# Edits to an antibody Fv against a bacterial phytanoyl-CoA dioxygenase

A tyrosine, offering both an aromatic ring and backbone hydrogen bonding, stands out among the largely hydrophobic strand residues at this site on a bacterial phytanoyl-CoA dioxygenase. All structures and binding effects described here were computed, and none was measured.

Target sequence: MALVKPPRLGREKPWHQDHAYFDYPLGTPVLGVWIALDAATIENGCMQLLPGRHREGPIVHFQRRDWQICDNVIMGTKSVAAPLPPGGLLLFDGLLPHGTPHNSSANRRRALQFHYAPEGITKTTAEERMKHFGSEGKIVSC

Starting Fv: VH: EVQLQQSGPELVKPGASVKVSCKASGYTFTEYFIYWVKQNHGESLEWIAYILYIGGIKFYNQKFQGKATVTLDKSSSTAFMHLNSLTSEDSAVYYCARGLLTFEFWGQGTLVTVSA VL: QAVVTQESALTTSPGETVTLTCRSSTGLSLLGRVVNWVQEKPDHLFSGLIGVLGSRLPGVPARFSGSLTGDKAVLTITGAQTEDEAIYFCALLHNNVWVFGGGTKLTVL

Computed backbone of the complex, before any changes:
């Protein structure tokens, strides 16, 4: 396993799976790491997760402002908030659906994010990635 | 080549303080954790803290809160650990290590001896 | 308060396969968790062997492999060599705290 890229400040993101952003063969293990720089609370937009859903594989993504799972796909699924103290870590599988809501509070919520993936993997193509995460193998809007 | 060069051995009296340095080279200093680890004379290891320049992250093992303070100096690519109010129980070898969720590269260790 | 346990000592011979074990004392599952393996050679020479998800760190000989199974992390040395005589520590990341095992002294005769 190697670092995909250096740690960087994460931004608010709608529901997604990290694997949908990588040209890796499906089944490639990807570990996401999220580190709170400020206390992450429900009020200021801590991570939201669908525990266990990573075992069910890829979910179709759509291109809006972000490459994301549409809310209607997630509606009726029970999510879990993951609050963290400053410097706290959250580890998650590359197929785990997750997102951070917009911070509407007076308190900032900065976080760092980085990923690990196997060294020496043969990357696939965006076309192959769209077979798993696109609508009928294509990039479409929802 | 990644290298972590620690400061030399310290012989100090009880109640004193010591500051251990860890100079890093061969990588982007700001992008990796520096870990601090204590090796007791029984050869056991205890994690003390991690520190990351990006975002000003520090996180301590509760056992060492109030005992250890960790800092970074980006301009010299040097990490520091300050130990205060030393007792004989603080006599150990102290290591810095570098990684992101890994203890991949280690310094050579700094022997701290607290003796009356 | 998580405790991580390891064999205190193991003896093997050159060419043999040896397995070192790292367990959570509470039966905590280690699947999907971060467990590191670290080697201490004589004169306090520490180096990382196994990192994230049981993977070998860069430059580590191929005879070293890591795996996670239930409450157990395993370091396997396939075809042990005399230079593998060392102390081996595991480190578990649990609730943002790194917990080291007590170390296994491996003797290669």
């Amino acid at each position: 396993m190697a670092l995909v890229k250096p740690p960087r400040l994460g931004r608010e993101k709608p529901w997604h799976q990290d694997h949908a952003y990588f040209d890796y063969p499906l089944g490639t293990p990807v570990l996401g790491v999220w580190i709170a720089l400020d206390a992450a609370t429900i009020e200021n937009g801590c991570m939201q997760l669908l525990p266990g859903r990573h075992r069910e594989g890829p979910i179709v993504h759509f291109q809006r402002r972000d490459w994301q799972i549409c809310d209607n796909v997630i509606m009726g699924t029970k999510s879990v908030a993951a609050p963290l103290p400053p410097g706290g870590l959250l580890l998650f599988d590359g197929l785990l659906p997750h997102g951070t809501p917009h911070n509407s509070s007076a308190n900032r919520r900065r976080a760092l994010q980085f990923h690990y993936a196997p060294e020496g993997i043969t990357k696939t193509t965006a076309e192959e990635r769209m077979k798993h995460f696109g609508s009928e193998g294509k990039i479409v809007s929802c | 080549e990644v290298q972590l060069q620690q400061s030399g051995p310290e012989l100090v009296k009880p109640g004193a303080s010591v500051k251990v340095s860890c100079k890093a080279s061969g990588y982007t200093f700001t992008e990796y954790f520096i870990y601090w680890v204590k090796q007791n004379h029984g050869e056991s290891l205890e994690w003390i803290a991690y520190i990351l320049y990006i975002g000003g992250i520090k996180f301590y093992n509760q056992k060492f809160q109030g005992k250890a303070t960790v800092t970074l100096d980006k301009s010299s690519s040097t990490a520091f650990m300050h130990l205060n109010s030393l007792t004989s129980e603080d006599s150990a070898v102290y290591y810095c290590a570098r990684g992101l969720l890994t203890f991949e590269f280690w310094g050579q260790g700094t022997l701290v001896t607290v003796s009356a | 308060q998580a405790v991580v346990t390891q064999e205190s000592a193991l003896t093997t011979s050159p060419g043999e396969t040896v397995t070192l074990t790292c367990r959570s004392s509470t039966g905590l599952s280690l699947l999907g968790r971060v467990v590191n393996w670290v080697q201490e050679k004589p004169d306090h020479l520490f180096s990382g062997l196994i990192g994230v998800l049981g993977s070998r760190l860069p430059g580590v000989p191929a005879r070293f492999s890591g795996s996670l199974t239930g409450d157990k992390a395993v370091l396997t040395i396939t075809g042990a060599q005399t230079e593998d005589e060392a102390i081996y520590f595991c480190a578990l990341l649990h609730n943002n705290v790194w917990v080291f095992g007590g170390g296994t002294k491996l003797t290669v005769l």

Binder residues are marked HC (heavy chain) or LC (light chain), and unmarked residues belong to the target. Numbering is sequential along each chain and follows no antibody scheme. Each design was made from, and compared with, the parent, meaning the best design up to that point.

## Design 1: HC Y32F + HC F33K

In CDR-H1, HC Tyr32 grazed Leu3 and HC Phe33 rested on Ile35. The design ranked far worse and was dropped. It could not be placed reliably on the target, so its contacts were unknown. A charged lysine plausibly suited the hydrophobic Ile35 surface poorly, although neither edit was tested alone.

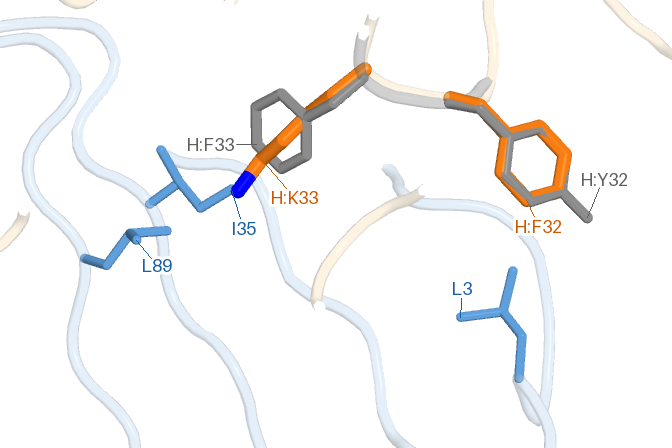
HC Y32F + HC F33K overlaid on the parent's pose near Leu3, Ile35 and Leu89, with old side chains gray, new ones orange and target residues blue. Here and below, any dashes link polar atoms that lie close in one sampled model; the text goes by what most predictions agree on, which may be fewer bonds.

## Design 2: HC T102I + LC L28I

HC Thr102 in CDR-H3 brushed Tyr116, while LC Leu28 in CDR-L1 had no lasting contact. Predicted binding was essentially unchanged, and the parent was retained. Both isoleucines stayed similarly peripheral, which may explain the tolerance, though HC Leu101 picked up Leu89.

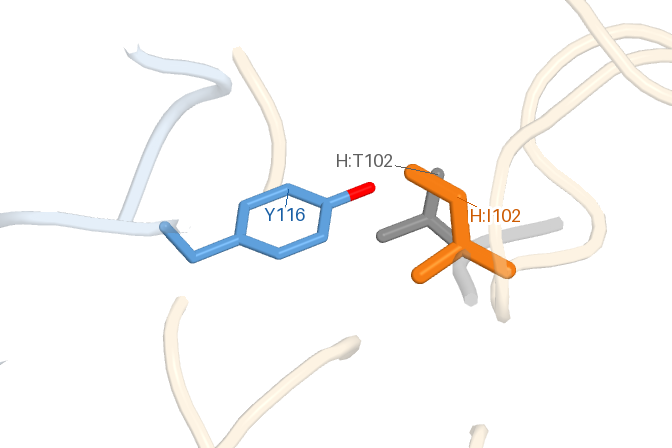
HC T102I beside Tyr116.

## Design 3: HC L101F + LC L53I

HC Leu101 in CDR-H3 lay against Val33, and LC Leu53 in CDR-L2 against Met1. The pair came out behind in the prediction. HC Phe101 added Leu89 and Tyr116, and LC Ile53 moved to Pro29. However, HC Phe33 lost Ile35, and HC Leu100 lost both Phe114 and its backbone hydrogen bond to Tyr116. The larger ring may have displaced its neighbours.

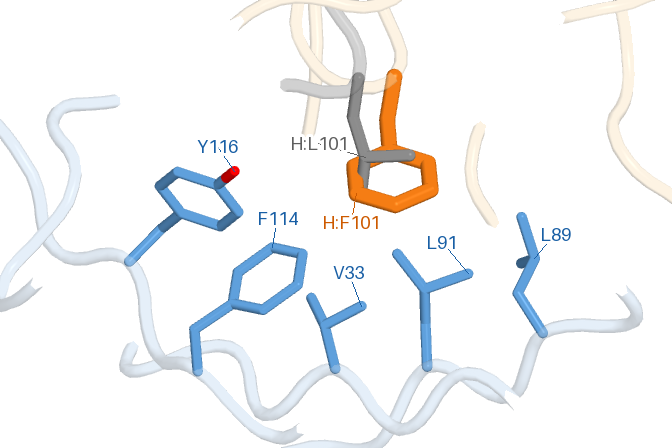
HC L101F among Val33, Leu89, Phe114 and Tyr116.

## Design 4: LC R33L + LC L53M

LC Arg33 in CDR-L1 had no steady partner, and LC Leu53 touched Met1. The modelled interface improved, and this design became the parent. LC Leu33 met Leu31, LC Met53 reached Pro29 and Leu31 while keeping Met1, and LC Val34 gained Leu91. Trading a charge for leucine and adding a flexible methionine probably covered this hydrophobic patch more fully, but the two contributions could not be separated.

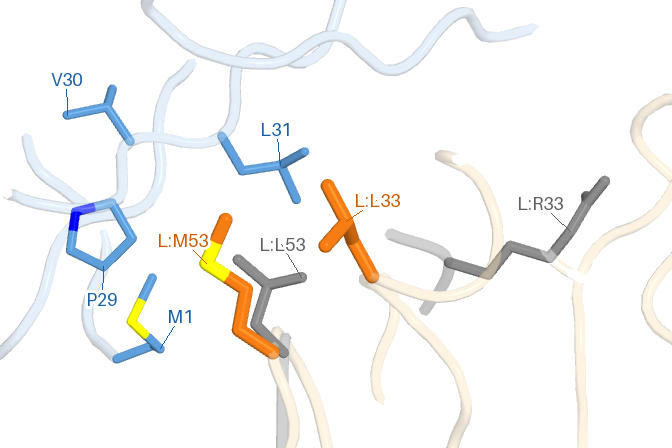
LC R33L + LC L53M with Met1, Pro29, Val30 and Leu31.

## Design 5: HC I57A + LC S55A

HC Ile57 in CDR-H2 contacted Ile35, Leu37, Gly87 and Leu112, while LC Ser55 in CDR-L2 sat on Met1. Predicted binding was stronger, so both edits were carried forward. HC Ala57 touched Leu37 and Pro86, HC Leu52 took up Ile35, and HC Tyr50 settled against Gly87. HC Glu31 shifted from Pro6 to Pro7, and CDR-L2 released Met1. Smaller side chains may have let the Fv seat better.

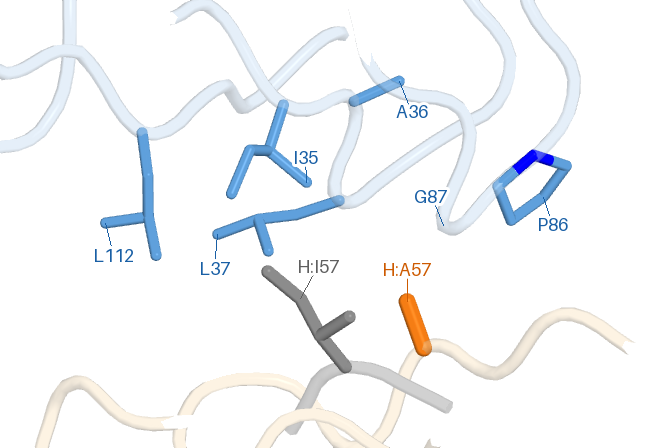
HC I57A near Ile35, Leu37, Pro86, Gly87 and Leu112.

## Design 6: LC V34Y + LC V52S

LC Val34 touched Leu91, and LC Val52 touched Tyr116. The modelled interface deteriorated sharply. LC Tyr34 spread over Leu31, Val33, Leu91 and Tyr116, and LC Ser52 kept Tyr116, but HC Leu100 lost Leu3 and Pro7, and HC Glu31 lost Pro7. Extra bulk over the strands may have tilted the HC away from the target's N-terminal segment.

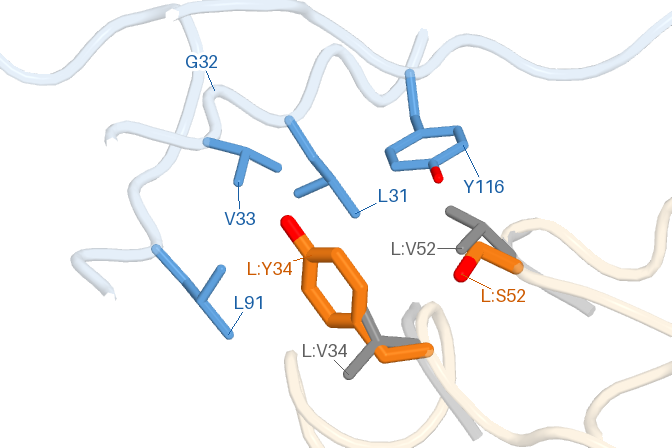
LC V34Y + LC V52S with Leu31, Val33, Leu91 and Tyr116.

## Design 7: LC L30S + LC M53L

LC Leu30 in CDR-L1 nestled among Leu31, Leu91, Phe92 and Asp93. LC Met53 by now spanned Ala2, Pro29 to Leu31, and Tyr116 to Pro118. This design ranked worse. LC Ser30 made no stable contact, and LC Leu53 held only Tyr116 and Ala117. Serine was probably too small and polar for its patch, and branched leucine seemed to lack methionine's reach.

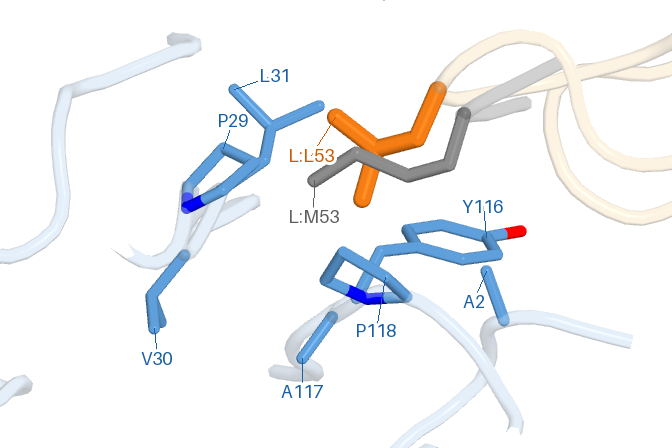
LC M53L with Ala2, Pro29 to Leu31, and Tyr116 to Pro118.

## Design 8: HC E31L + LC M53L

HC Glu31 in CDR-H1 leaned on Pro7, and LC Met53 bridged the Pro29 and Tyr116 segments. Together the edits were expected to hurt. HC Leu31 turned to Phe114, and LC Leu53 retained only Tyr116 to Pro118. HC Leu100 gained packing against Tyr116 but left Leu3 and Pro7, and HC Ala57 left Pro86. The new hydrophobic contacts apparently did not repay these losses.

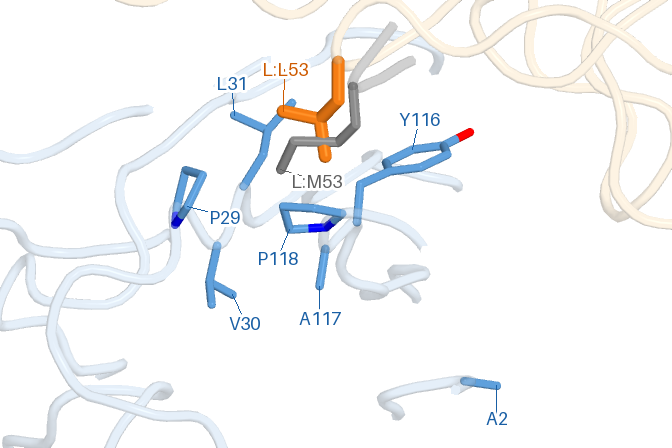
LC M53L near Pro29, Leu31, Tyr116 and Pro118.

## Design 9: LC L30D + LC M53I

LC Leu30 occupied the patch around Leu91, and LC Met53 lay between Pro29 and Tyr116. Predicted binding was weaker with the replacements. LC Asp30 disengaged, and LC Ile53 reached only Tyr116 and Pro118. A carboxylate was probably unwelcome beside hydrophobic residues and Asp93, while isoleucine, like leucine, failed to bridge the two segments.

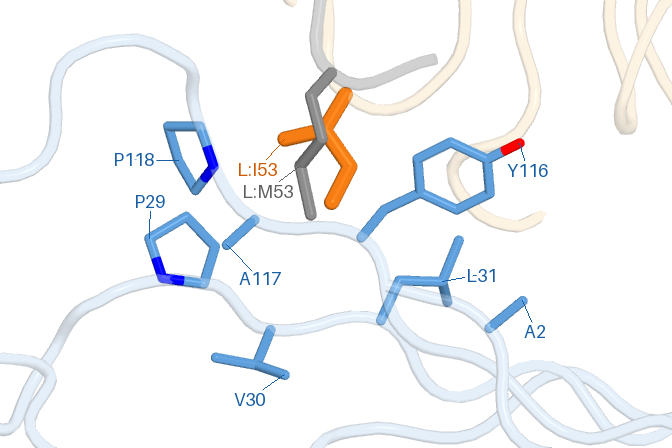
LC M53I near Pro29, Leu31, Tyr116 and Pro118.

## Design 10: HC L101S + LC M53L

HC Leu101 covered Val33 and Phe114, and LC Met53 touched both the Pro29 and Tyr116 segments. The design fell far behind in the prediction, and no dependable binding geometry emerged. Because other designs containing LC M53L suffered less, placing a small polar residue over the hydrophobic strands was the likely additional cost.

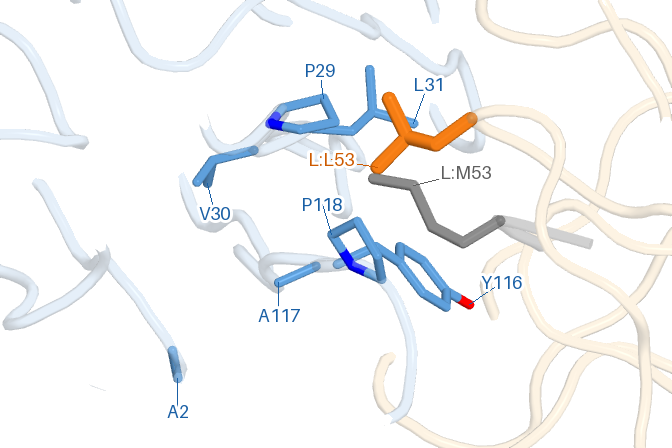
LC M53L with Ala2, Pro29, Leu31 and Tyr116.

## Design 11: HC G55D + HC L101V

HC Gly55 in CDR-H2 only skimmed Arg110, whereas HC Leu101 pressed on Val33 and Phe114. The modelled interface deteriorated. HC Asp55 formed a salt bridge with Arg110 and touched Leu37, but HC Val101 lost Val33, and HC Leu100 lost Leu3 and Pro7. Valine was probably too short, and the new charge pair did not rescue the design.

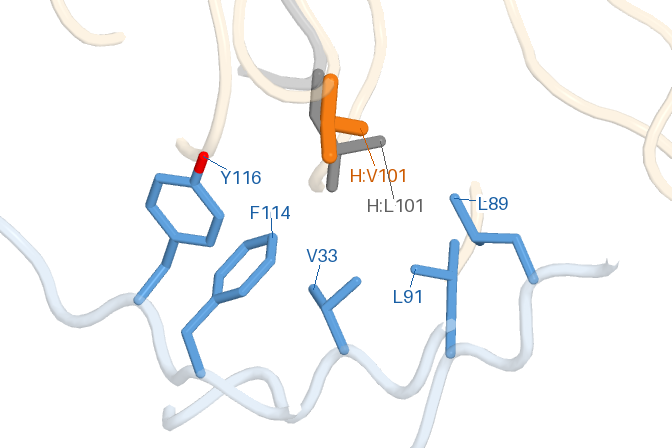
HC L101V among Val33, Leu89, Phe114 and Tyr116.

## Design 12: HC L101I + LC L30S

Two leucines were replaced: HC Leu101, on Val33 and Phe114, and LC Leu30, on the Leu91 patch. The result ranked worse than the parent. HC Ile101 kept both partners, but LC Ser30 again lost its hold, and HC Leu100 slipped from Leu3 and Pro7. Either the vacated patch or altered branching in CDR-H3 could have been responsible.

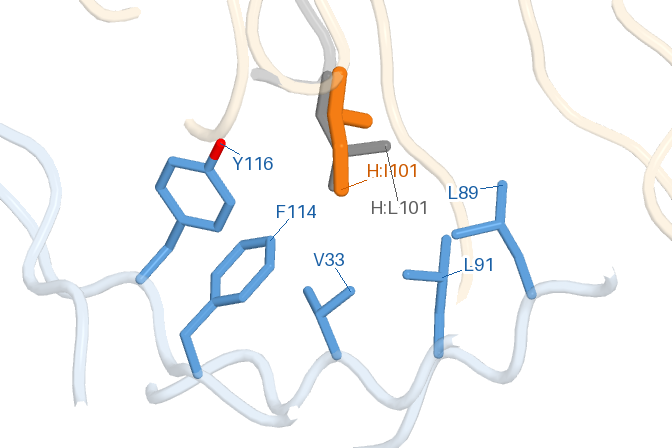
HC L101I among Val33, Leu91, Phe114 and Tyr116.

## Design 13: HC L52R + LC N96Q

HC Leu52 in CDR-H2 rested on Ile35. LC Asn96 in CDR-L3 lay against Leu89 and hydrogen-bonded to its backbone. Predicted binding was much weaker. HC Arg52 merely brushed Ile35, Leu37 and Leu112, and LC Gln96 hovered near Leu84, Gly88 and Leu89 without the hydrogen bond. LC Leu93 gained Leu91, but HC contacts with Pro7, Pro86 and Leu112 disappeared. Both longer side chains may have disturbed a close fit, with arginine also bringing charge to a nonpolar surface.

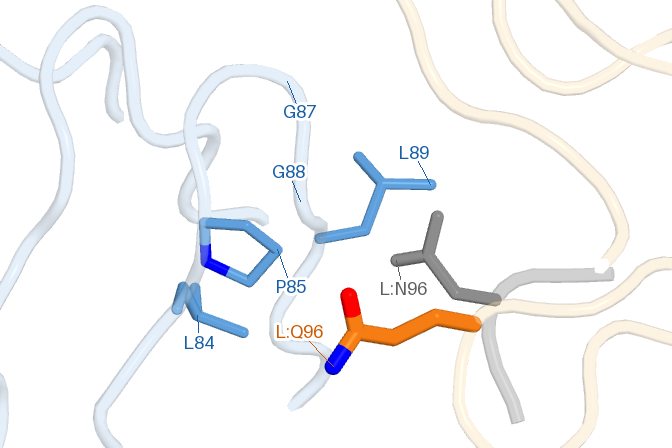
LC N96Q beside Leu84, Gly88 and Leu89.

## Design 14: LC M53Y + LC A55K

LC Met53 linked the Pro29 and Tyr116 segments, and LC Ala55 lightly touched Ala2 and Glu119. This combination came out behind in the prediction. LC Tyr53 kept much of the packing and hydrogen-bonded to the backbones of Pro29 and Leu31, while LC Lys55 lay against Glu119. Yet HC Glu31 lost Pro7, HC Ala57 lost Leu37 and HC Leu100 lost Leu3, suggesting that a bulkier CDR-L2 shifted the whole Fv.

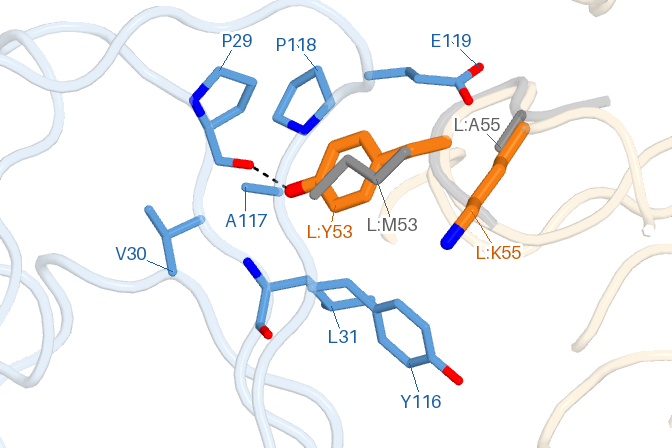
LC M53Y + LC A55K with Pro29, Leu31, Tyr116 and Glu119.

## Design 15: HC F33W + LC N96W

HC Phe33 contacted Ile35 and Leu89, and LC Asn96 engaged Leu89 and its backbone. With two tryptophans, the design ranked far worse. HC Trp33 kept the same partners, and LC Trp96 preserved the hydrogen bond while packing against Leu84. HC contacts with Leu3, Pro7 and Pro86 were lost, perhaps because the large rings propped the interface open.

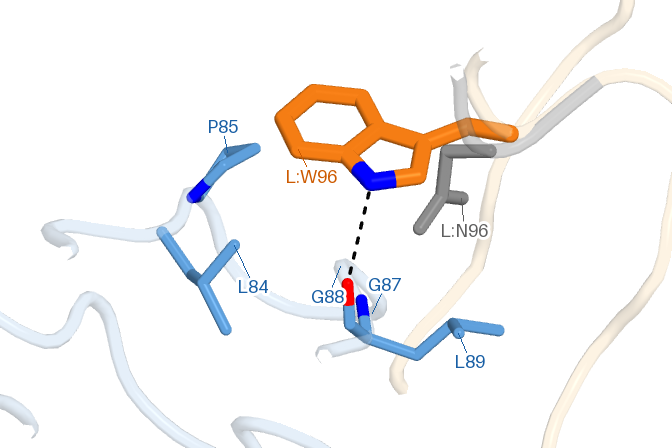
LC N96W beside Leu84, Pro85 and Leu89.

## Design 16: LC L31W + LC N96W

LC Leu31 in CDR-L1 scarcely reached Leu91, and LC Asn96 held Leu89. These edits were expected to hurt binding. LC Trp31 covered Leu89 and Leu91, and LC Trp96 touched Leu84, Pro85, Gly88 and Leu89 with the hydrogen bond intact. Meanwhile, LC Leu30 lost the target's Leu31 and Leu91, and HC Phe59 lost Gly88. The rings seemed to crowd out established contacts.

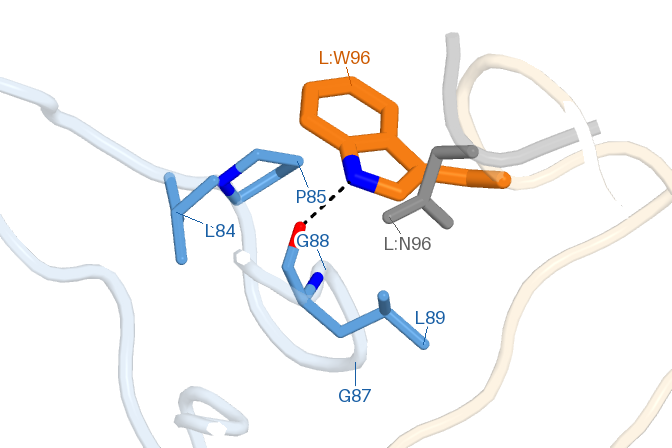
LC N96W with Leu84, Pro85, Gly88 and Leu89.

## What the predictions favored

Design 5 was the best overall. It carried LC R33L + LC L53M + HC I57A + LC S55A, ranked far better than the starting Fv and had a confidently modelled interface.

Final Fv: VH: EVQLQQSGPELVKPGASVKVSCKASGYTFTEYFIYWVKQNHGESLEWIAYILYIGGAKFYNQKFQGKATVTLDKSSSTAFMHLNSLTSEDSAVYYCARGLLTFEFWGQGTLVTVSA VL: QAVVTQESALTTSPGETVTLTCRSSTGLSLLGLVVNWVQEKPDHLFSGLIGVMGARLPGVPARFSGSLTGDKAVLTITGAQTEDEAIYFCALLHNNVWVFGGGTKLTVL

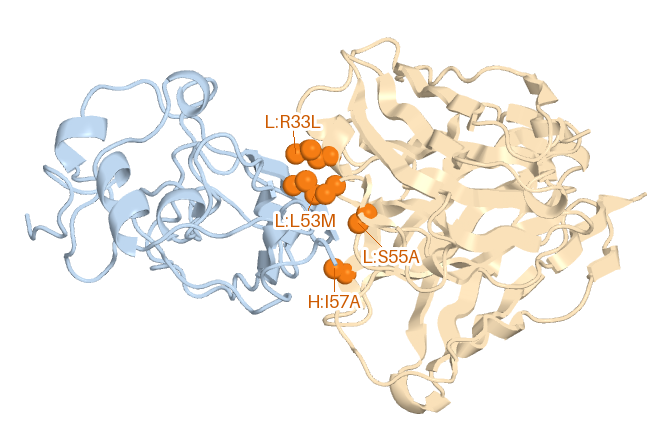
The final complex, with the target pale blue, the binder pale orange and side chains that differ from the start as orange spheres.

The predictions favored moderately sized hydrophobic side chains across the target's strands. At the centre, HC Leu101 covered Val33 and Phe114, while HC Leu100 joined Leu3, Pro7 and Phe114 and made a backbone hydrogen bond to Tyr116. HC Phe33 and HC Leu52 covered Ile35, and LC Leu30, LC Leu33 and LC Val34 covered the patch formed by the target's Leu31 and Leu91. Flexible, unbranched LC Met53 bridged the Pro29 and Tyr116 segments. HC Tyr50 and LC Asn96 supplied hydrogen bonds to the backbones of Gly87 and Leu89, and small residues were favored as a pair at HC Ala57 and LC Ala55.

Since all edits came in pairs, these preferences remain inferences. The predictions argued against polar or charged replacements for the hydrophobic anchors, branched residues in place of LC Met53, and larger aromatic rings where the fit was already close. Designs that gained local contacts repeatedly ranked worse when they also loosened HC Leu100, so an edit was best judged by its effect on the whole interface.